# Tuning an antibody Fv against an HPt domain

A histidine is the signature residue of this target, a histidine-containing phosphotransfer (HPt) domain protein from an unclassified Mucilaginibacter. The binder was an antibody Fv. All structures and outcomes here come from computer prediction, and none was confirmed by experiment.

Target sequence: MNANKPYDLTTIYAISDNNPEFLEKLLLVFTDAVSADIISLKAAANDNNWPEVGQLAHKIKPSLSHFGITSLTDVIRGLEHNSGTDSAYLKAMVNQLDNVMGNVLMGLKEEFPAVFK

Starting design: VH: DVQLQESGPSLVKPSQTLSLTCSVTGDSVSKRLWSWIRKFPGNRLEYMGYVMKDGETNYNPSLKSRISITRDTSKNQYYLDLNSVTTEDTATYYCANRGRGYWGQGTLVTVSA VL: DIVLTQSPATLSVTPGNSVSLSCRASQSVLGFLHWYQQKSHESPRLLIKAADLRASGIPSRFSGSGSGTDFTLSINSVETEDFGMYFCQQFHEDPWTFGGGTKLEIK

Modelled complex:
């Protein structure tokens, strides 16, 4: 386990069973889907559409678990269940999600440069 | 070559514990994720749970109060215990590597008085 | 739990013709969906990994497509050894779940 990485691929390696093609597919499907959903989530937050932010956070949550992105556990749950939370606080949580995911995507590209060209 | 083989009783009485063994050859139980899956009459498949490399488990919530999956790395085996069975637990039980798509041959367990 | 609905339940086909089998998820599973084949008295055999990757040793007449909630397994020019049950399985969210299956049988 690498304590300095913003992700933990233990589950993903177990699923792919050291098959490089399968691992590549999992990495690409995850990053493509999560990147698109974060773009939509940021747009919804800019429109103060907090119900849609919650739906998108719910959609993203299983992928964060599979990729071991544990620093976002409370952030994603708070965005998912956002009723009664101050909008400025929610926008700060969206920024935190975006920043951490940017670091995750950059780290994956550095670790798997042949996959992310 | 990796091979998985289920063993255990083919007949279990209601309220008893169903206990099965999966013997693994060609790979180490300590190095992979190993699961139990069952197929009911009528072809419905249910993923029961798995044991992780560190011995921790993840169970289907529908079975959580009744299921235990354990392993013995010195024998290269892992096990299923399903408590308080009923006739609705009659199924073919498979051991399988989680994610690799390799399954044992399956063993039919009938729960009947 | 994510429910996978397979249709049709039974598909009758003359060998040599092509078929498509449908699997629909109750919520998005992204591309994290496997297809299995199970013939009588055999263990399930992995056909397609992650929606569209053929498993090792699977003939090119099998292909998969789809993402999100709608997935298709296609079999071009069905052969007699292809008859049996076909299951989809999602691995996006625990517990992993299976579809109810499609039986492919000779017309």
């Amino acid at each position: 386990m690498n304590a300095n990485k913003p992700y933990d691929l233990t589950t993903i390696y177990a699923i792919s069973d050291n098959n490089p093609e399968f691992l590549e597919k999992l990495l690409l499907v995850f990053t493509d889907a999560v990147s698109a959903d974060i773009i939509s989530l940021k747009a919804a937050a800019n429109d103060n559409n907090w119900p849609e932010v919650g739906q998108l956070a719910h959609k993203i949550k299983p992928s964060l678990s599979h990729f071991g992105i544990t620093s976002l556990t409370d952030v994603i749950r708070g965005l998912e269940h956002n009723s009664g939370t101050d909008s400025a606080y929610l926008k700060a949580m969206v920024n935190q999600l975006d920043n951490v995911m940017g670091n995750v995507l950059m780290g994956l590209k550095e670790e798997f440069p042949a996959v992310f060209k | 070559d990796v091979q998985l083989q289920e063993s255990g009783p083919s007949l279990v009485k209601p309220s008893q514990t169903l206990s099965l063994t999966c013997s693994v050859t060609g790979d180490s139980v300590s190095k992979r994720l190993w699961s139990w899956i069952r197929k009911f009459p009528g072809n419905r498949l249910e993923y029961m749970g798995y044991v992780m490399k560190d011995g921790e488990t993840n169970y289907n919530p529908s079975l959580k109060s009744r299921i235990s999956i354990t392993r013995d790395t010195s024998k290269n085996q892992y096990y299923l215990d399903l408590n308080s069975v009923t006739t609705e637990d009659t199924a073919t039980y498979y051991c399988a590597n989680r994610g690799r798509g390799y399954w044992g041959q399956g063993t039919l367990v009938t729960v009947s008085a | 739990d994510i429910v996978l609905t397979q249709s049709p339940a039974t598909l009758s086909v003359t060998p040599g013709n092509s078929v498509s089998l449908s699997c629909r998820a109750s919520q998005s599973v992204l591309g994290f969906l496997h297809w299995y084949q199970q013939k009588s008295h055999e263990s399930p055999r992995l056909l397609i990994k992650a929606a569209d990757l053929r498993a090792s040793g699977i003939p090119s007449r099998f292909s998969g497509s789809g993402s999100g909630t709608d997935f298709t397994l296609s079999i071009n020019s069905v052969e007699t050894e292809d008859f049996g049950m076909y299951f989809c399985q999602q691995f996006h969210e625990d517990p992993w779940t299976f579809g109810g299956g499609t039986k492919l049988e000779i017309k």

Numbering is sequential along each chain. Binder residues are marked HC (heavy chain) or LC (light chain), and unmarked residues belong to the target.

In the starting model, the HC met A14 and D17, while the LC covered the hydrophobic helical residues I15, F22, L26, V29 and A33 and reached K25, P62 and H66. Each step was made on the current lead, initially this design, and compared with it.

## Step 1: LC 52

D to E at LC position 52, in CDR-L2, was predicted to be deleterious and was dropped. The aspartate had formed a salt bridge with K25. Glutamate keeps the charge and adds only a methylene, yet the complex could no longer be modelled reliably, so the cause remained unclear.

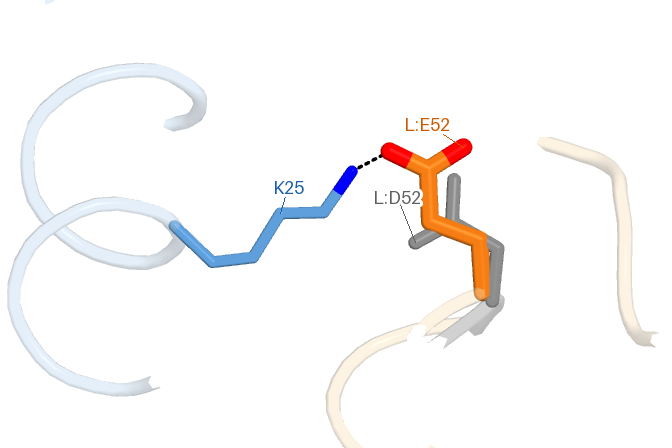
D to E at LC 52 near K25, with the old side chain gray, the new one orange and target residues blue. Each close-up shows one of several predicted models, with close polar atoms joined by dashes; only those that persist from model to model count as bonds in the text.

## Step 2: HC 99 and LC 92

G to N at HC position 99, with H to Y at LC position 92, gave a better predicted binder and a new lead. In CDR-H3, glycine had only grazed I15, whereas asparagine hydrogen-bonded to its backbone. In CDR-L3, tyrosine kept the histidine's P62 packing and backbone hydrogen bond to H66, adding packing on S63 and hydrogen bonds to S63 and the K59 backbone. Either mutation could have supplied the gain.

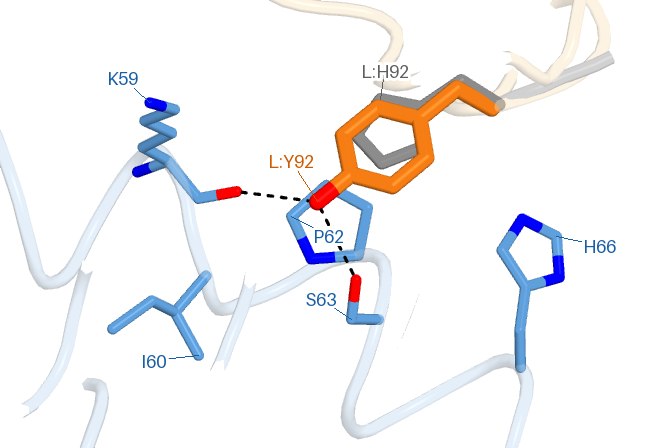
H to Y at LC 92, with K59, P62, S63 and H66.

## Step 3: LC 32

F to Y at LC position 32, in CDR-L1, outperformed the current lead in silico and replaced it. The ring stayed on L26 and V29 and now also touched H66. Packing lapsed elsewhere (LC F91 on L26, LC Y92 on S63, LC W96 on I15), but a ring with a polar edge may suit this border between hydrophobic and polar surface.

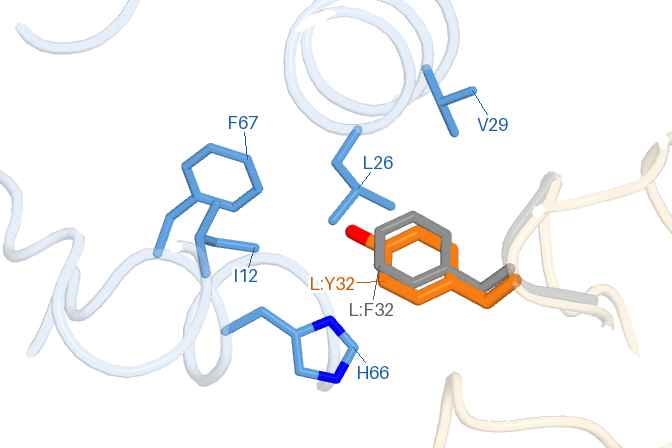
F to Y at LC 32, with L26, V29 and H66.

## Step 4: LC 91

A poorer predicted binder came from F to W at LC position 91, so phenylalanine stayed. Tryptophan retained I15 and F22 and added L26, while HC N99 gained packing on I15 and LC A50 on K25. Only LC H34 on F22 was lost. The contacts do not readily explain the result, though the larger ring may have fitted awkwardly.

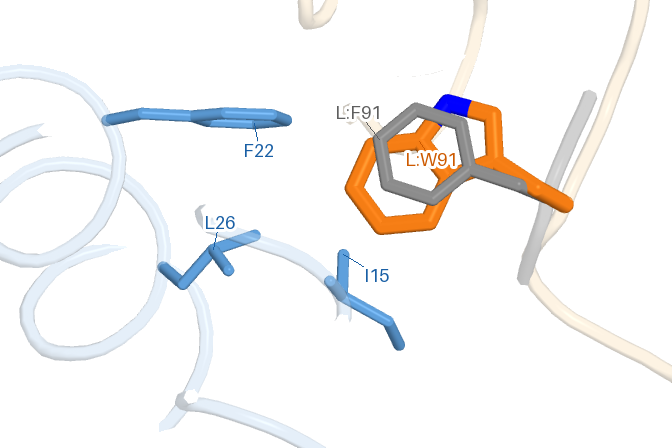
F to W at LC 91, with I15, F22 and L26.

## Step 5: HC 98

R to L at HC position 98, in CDR-H3, was predicted to be beneficial and was carried forward. Neither residue touched the target consistently, so the effect was probably indirect. HC N99 now packed on I15, LC S28 packed on K59, and LC Y32 hydrogen-bonded to the L26 backbone.

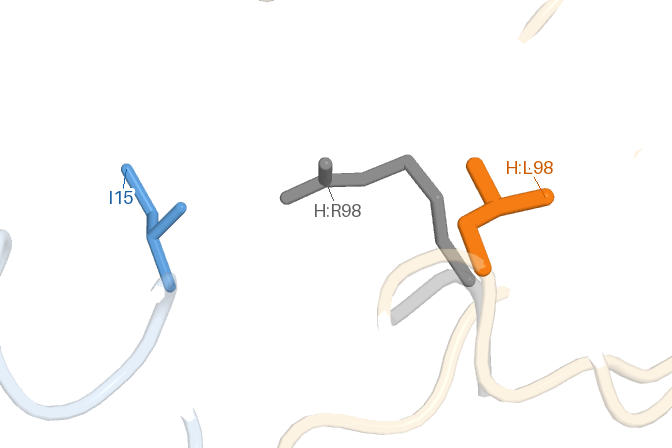
R to L at HC 98, with I15.

## Step 6: LC 53 and LC 92

Combining L to K at LC position 53 with Y to L at LC position 92 underperformed in silico, and neither was kept. Lysine gained a salt bridge with E21 but gave up the leucine's packing on F22 and K25. LC L92 still touched P62 and H66 but made none of the tyrosine's hydrogen bonds. LC H34 and LC F91 also left F22, so the new charge pair apparently could not offset the combined losses.

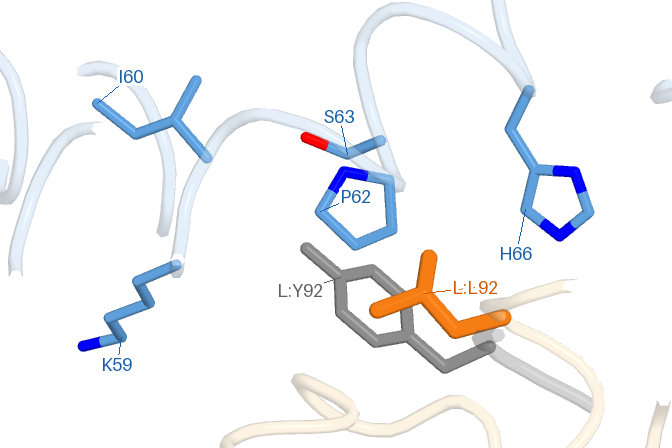
Y to L at LC 92, with K59, P62, S63 and H66.

## Step 7: HC 100

R to Y at HC position 100 made a poorer predicted binder and was discarded. Both residues packed on D17, in a target loop, but the arginine's salt bridge gave way to a hydrogen bond with the D17 backbone. That acid seems to prefer a positively charged partner.

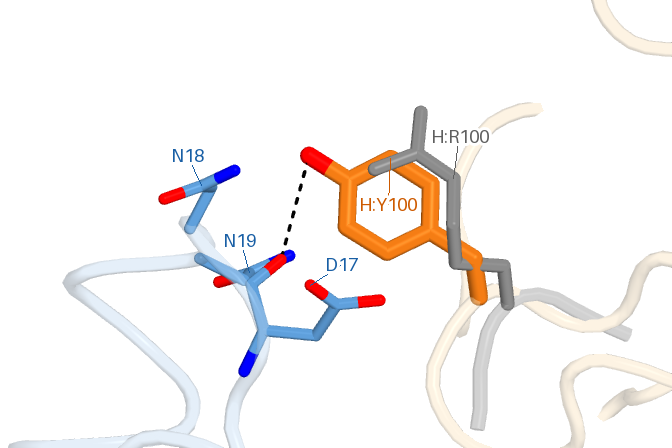
R to Y at HC 100, with D17, N18 and N19.

## Step 8: HC 54 and LC 93

D to N at HC position 54, together with E to D at LC position 93, was predicted to be beneficial and became the current lead. The CDR-H2 residue went from no stable contact to brushing T10, and either acid at LC 93 packed on P62. Such small differences leave the gain unexplained.

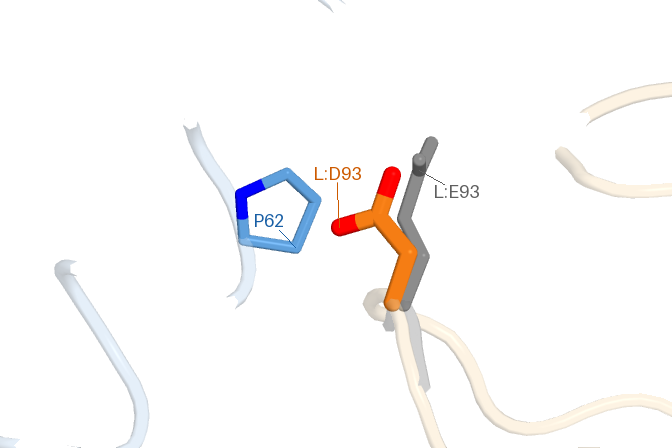
E to D at LC 93, with P62.

## Step 9: LC 28 and LC 32

S to D at LC position 28 and Y to P at LC position 32 were together predicted to be strongly deleterious, and were dropped. Aspartate added a salt bridge to the serine's packing on K59. Proline, however, lost all the tyrosine's contacts with L26, V29 and H66 and met the target's F30 instead, as did LC L30 and LC Y92. LC Q27 lost its hydrogen bond to H58. Proline may have reshaped CDR-L1, though it was not tested alone.

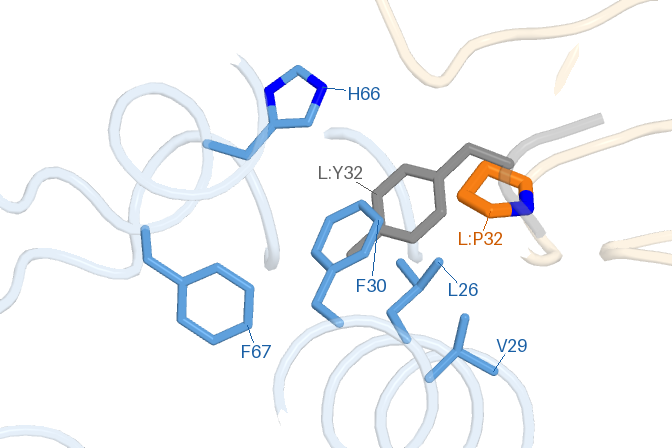
Y to P at LC 32, with L26, V29, F30 and H66.

## Step 10: LC 30 and LC 31

The current lead changed again with L to Y at LC position 30 and G to A at LC position 31, which outperformed it in silico. Leucine had covered V29 and A33; tyrosine extended this to V34, D37 and K59 and hydrogen-bonded to D37. Alanine, like glycine, made only glancing contact. LC A50 gained a backbone hydrogen bond to K25, while LC Y32 lost V29 and its hydrogen bond to L26. The tyrosine at LC 30 looked the likelier contributor.

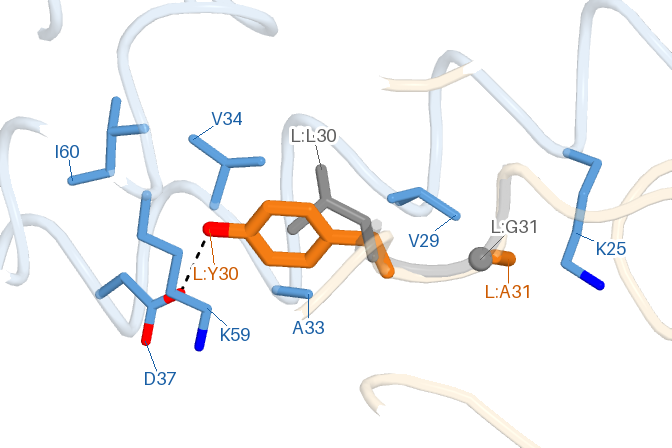
L to Y at LC 30 and G to A at LC 31, with K25, V29, A33, V34, D37 and K59.

## Step 11: HC 52

M to I at HC position 52, in CDR-H2, was predicted to be neutral, and methionine was retained. It had skimmed T10, T11 and A14, whereas isoleucine packed properly on A14. Firmer contact with that small side chain apparently counted for little.

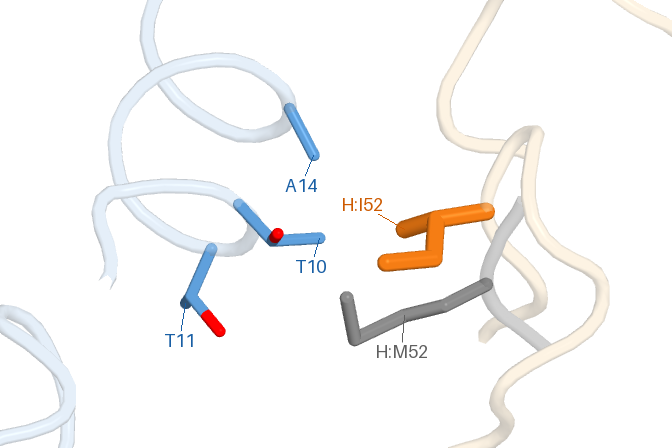
M to I at HC 52, with T10, T11 and A14.

## Step 12: LC 91 and LC 92

F to M at LC position 91, paired with Y to R at LC position 92, produced a far poorer predicted binder that was not kept. One ring had rested on I15 and F22, the other on P62, S63 and H66. With both replaced by flexible side chains, no dependable binding mode emerged, and the damage could not be assigned to either.

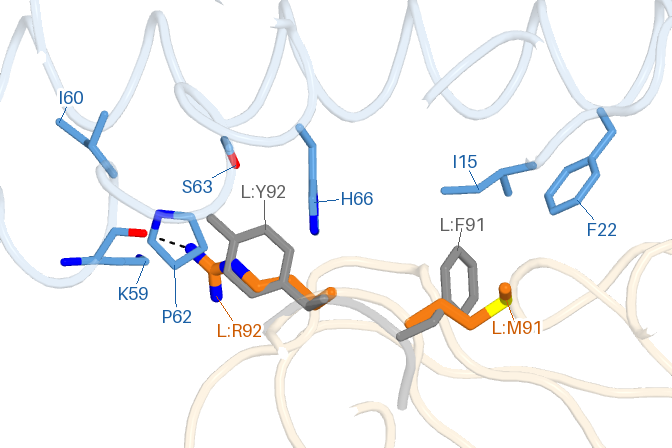
F to M at LC 91 and Y to R at LC 92, with I15, F22, K59, P62, S63 and H66.

## Step 13: LC 30

On its own, Y to E at LC position 30 underperformed badly in silico and was set aside. Glutamate kept V29 and A33 and hydrogen-bonded to S63, but lost V34, D37 and K59. LC Q27 also released H58. A carboxylate probably sits poorly on this hydrophobic patch beside the acidic D37.

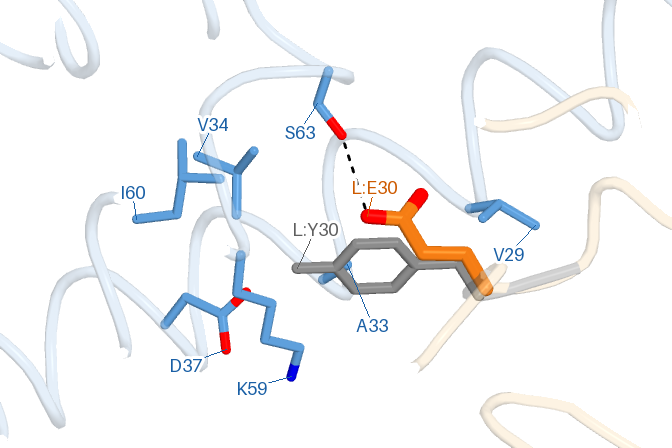
Y to E at LC 30, with V29, A33, V34, D37, K59 and S63.

## Step 14: LC 32

Y to H at LC position 32 left predicted binding about the same, so tyrosine remained. Histidine kept L26 but lost H66, while HC N99 gained a hydrogen bond to the I15 backbone. A smaller polar ring seemed sufficient, suggesting that the H66 contact was dispensable here.

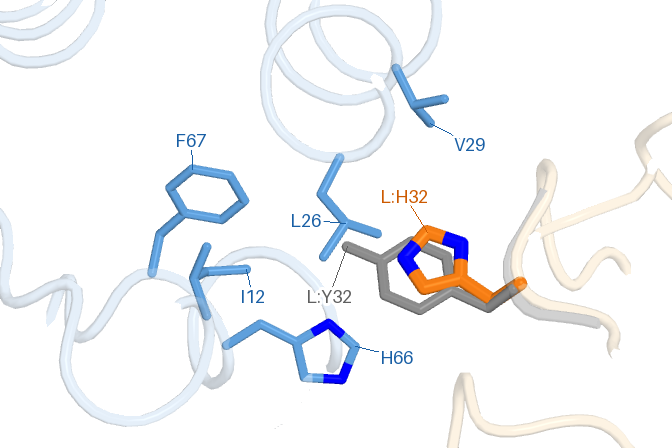
Y to H at LC 32, with L26, V29 and H66.

## Step 15: HC 52 and LC 30

The pair M to R at HC position 52 and Y to L at LC position 30 was predicted to be deleterious and was not adopted. Arginine replaced the methionine's glancing contacts with a hydrogen bond to T11. Leucine reached only V29 and A33, giving up V34, D37 and K59. This fitted a preference for tyrosine, although the arginine may also have contributed.

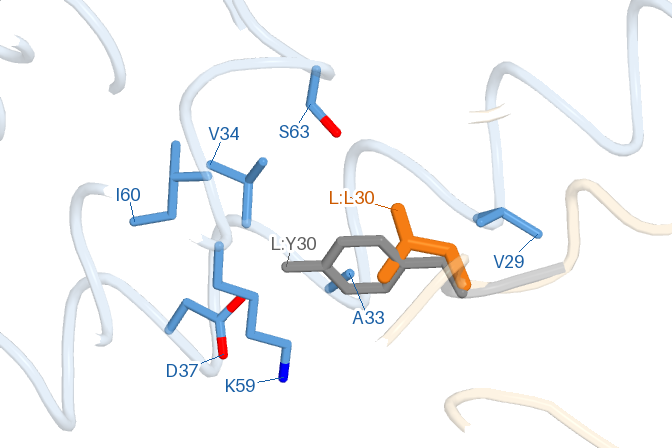
Y to L at LC 30, with V29, A33, V34, D37 and K59.

## Step 16: LC 30 and LC 91

With Y to W at LC position 30 and F to R at LC position 91, the design was a much poorer predicted binder, and the current lead stood. Tryptophan packed widely, on V29, F30, A33, V34, I60 and S63, but lost D37 and K59. Arginine abandoned I15 and F22 and merely brushed H66, and LC K49 left F22 too. Replacing a hydrophobic anchor with a charge was plausibly costly, so tryptophan could not be judged separately.

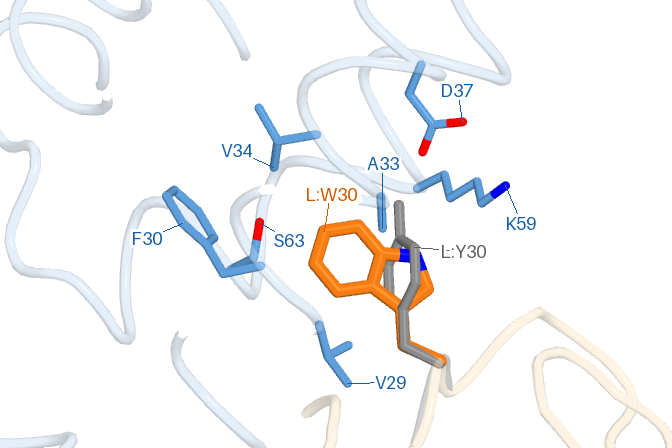
Y to W at LC 30, with V29, F30, A33, V34, D37, K59 and S63.

## Step 17: LC 27 and LC 32

Q to E at LC position 27 plus Y to I at LC position 32 underperformed in silico and was dropped. Glutamate preserved the hydrogen bond to H58. Isoleucine only grazed L26 and V29, where tyrosine had packed on L26 and H66. Despite new packing elsewhere, on A14, I15 and F22, losing the ring seemed the likelier cause.

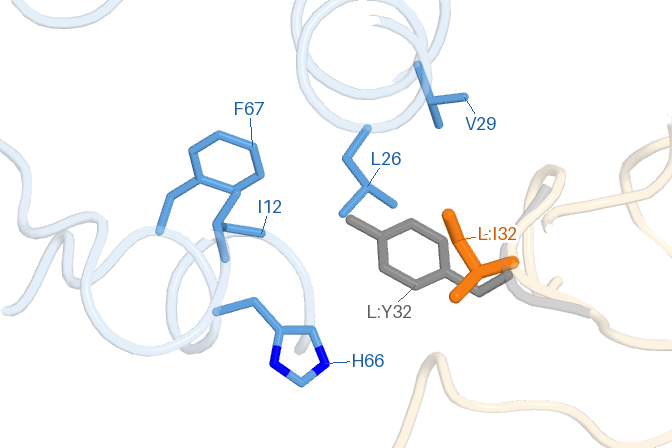
Y to I at LC 32, with L26, V29 and H66.

## The resulting design

The best design came from step 10. It carried HC N54, L98 and N99 and LC Y30, A31, Y32, Y92 and D93, and was a far better predicted binder than the start, with a confidently modelled interface.

Final design: VH: DVQLQESGPSLVKPSQTLSLTCSVTGDSVSKRLWSWIRKFPGNRLEYMGYVMKNGETNYNPSLKSRISITRDTSKNQYYLDLNSVTTEDTATYYCANLNRGYWGQGTLVTVSA VL: DIVLTQSPATLSVTPGNSVSLSCRASQSVYAYLHWYQQKSHESPRLLIKAADLRASGIPSRFSGSGSGTDFTLSINSVETEDFGMYFCQQFYDDPWTFGGGTKLEIK

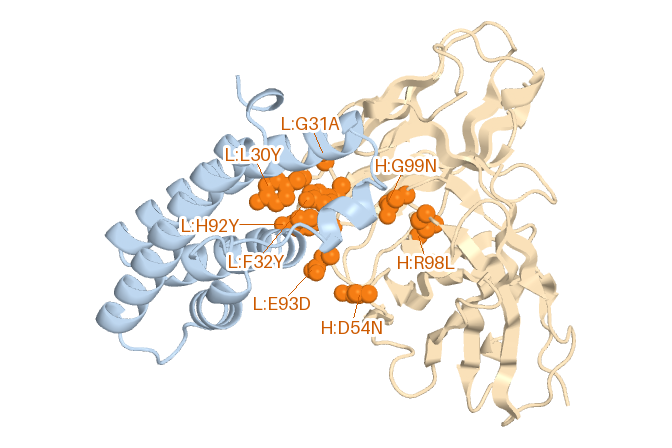
The final complex, with the target pale blue, the binder pale orange and side chains that differ from the start as orange spheres.

## What this target wants

The predictions favored LC aromatics along the target's helices. Phenylalanine suited LC 91, against I15 and F22, while tyrosine suited rings bordering polar groups: LC 30, spanning V29 to D37, and LC 92, around K59, P62, S63 and H66. LC 32, over L26, accepted tyrosine or histidine.

Around that core, the models favored arginine at HC 100, joining HC R32 on D17, and aspartate at LC 52 for K25. Leucine was preferred to arginine at HC 98 despite making no steady contact. HC N99 packed on I15, though its benefit was never isolated.

The predictions argued against an acid at LC 30, a larger ring at LC 91, a longer acid at LC 52 and loss of the charge at HC 100. Every design that replaced one of these four LC rings with a nonaromatic side chain fared worse in silico, mostly in paired mutations, even when it gained a salt bridge elsewhere.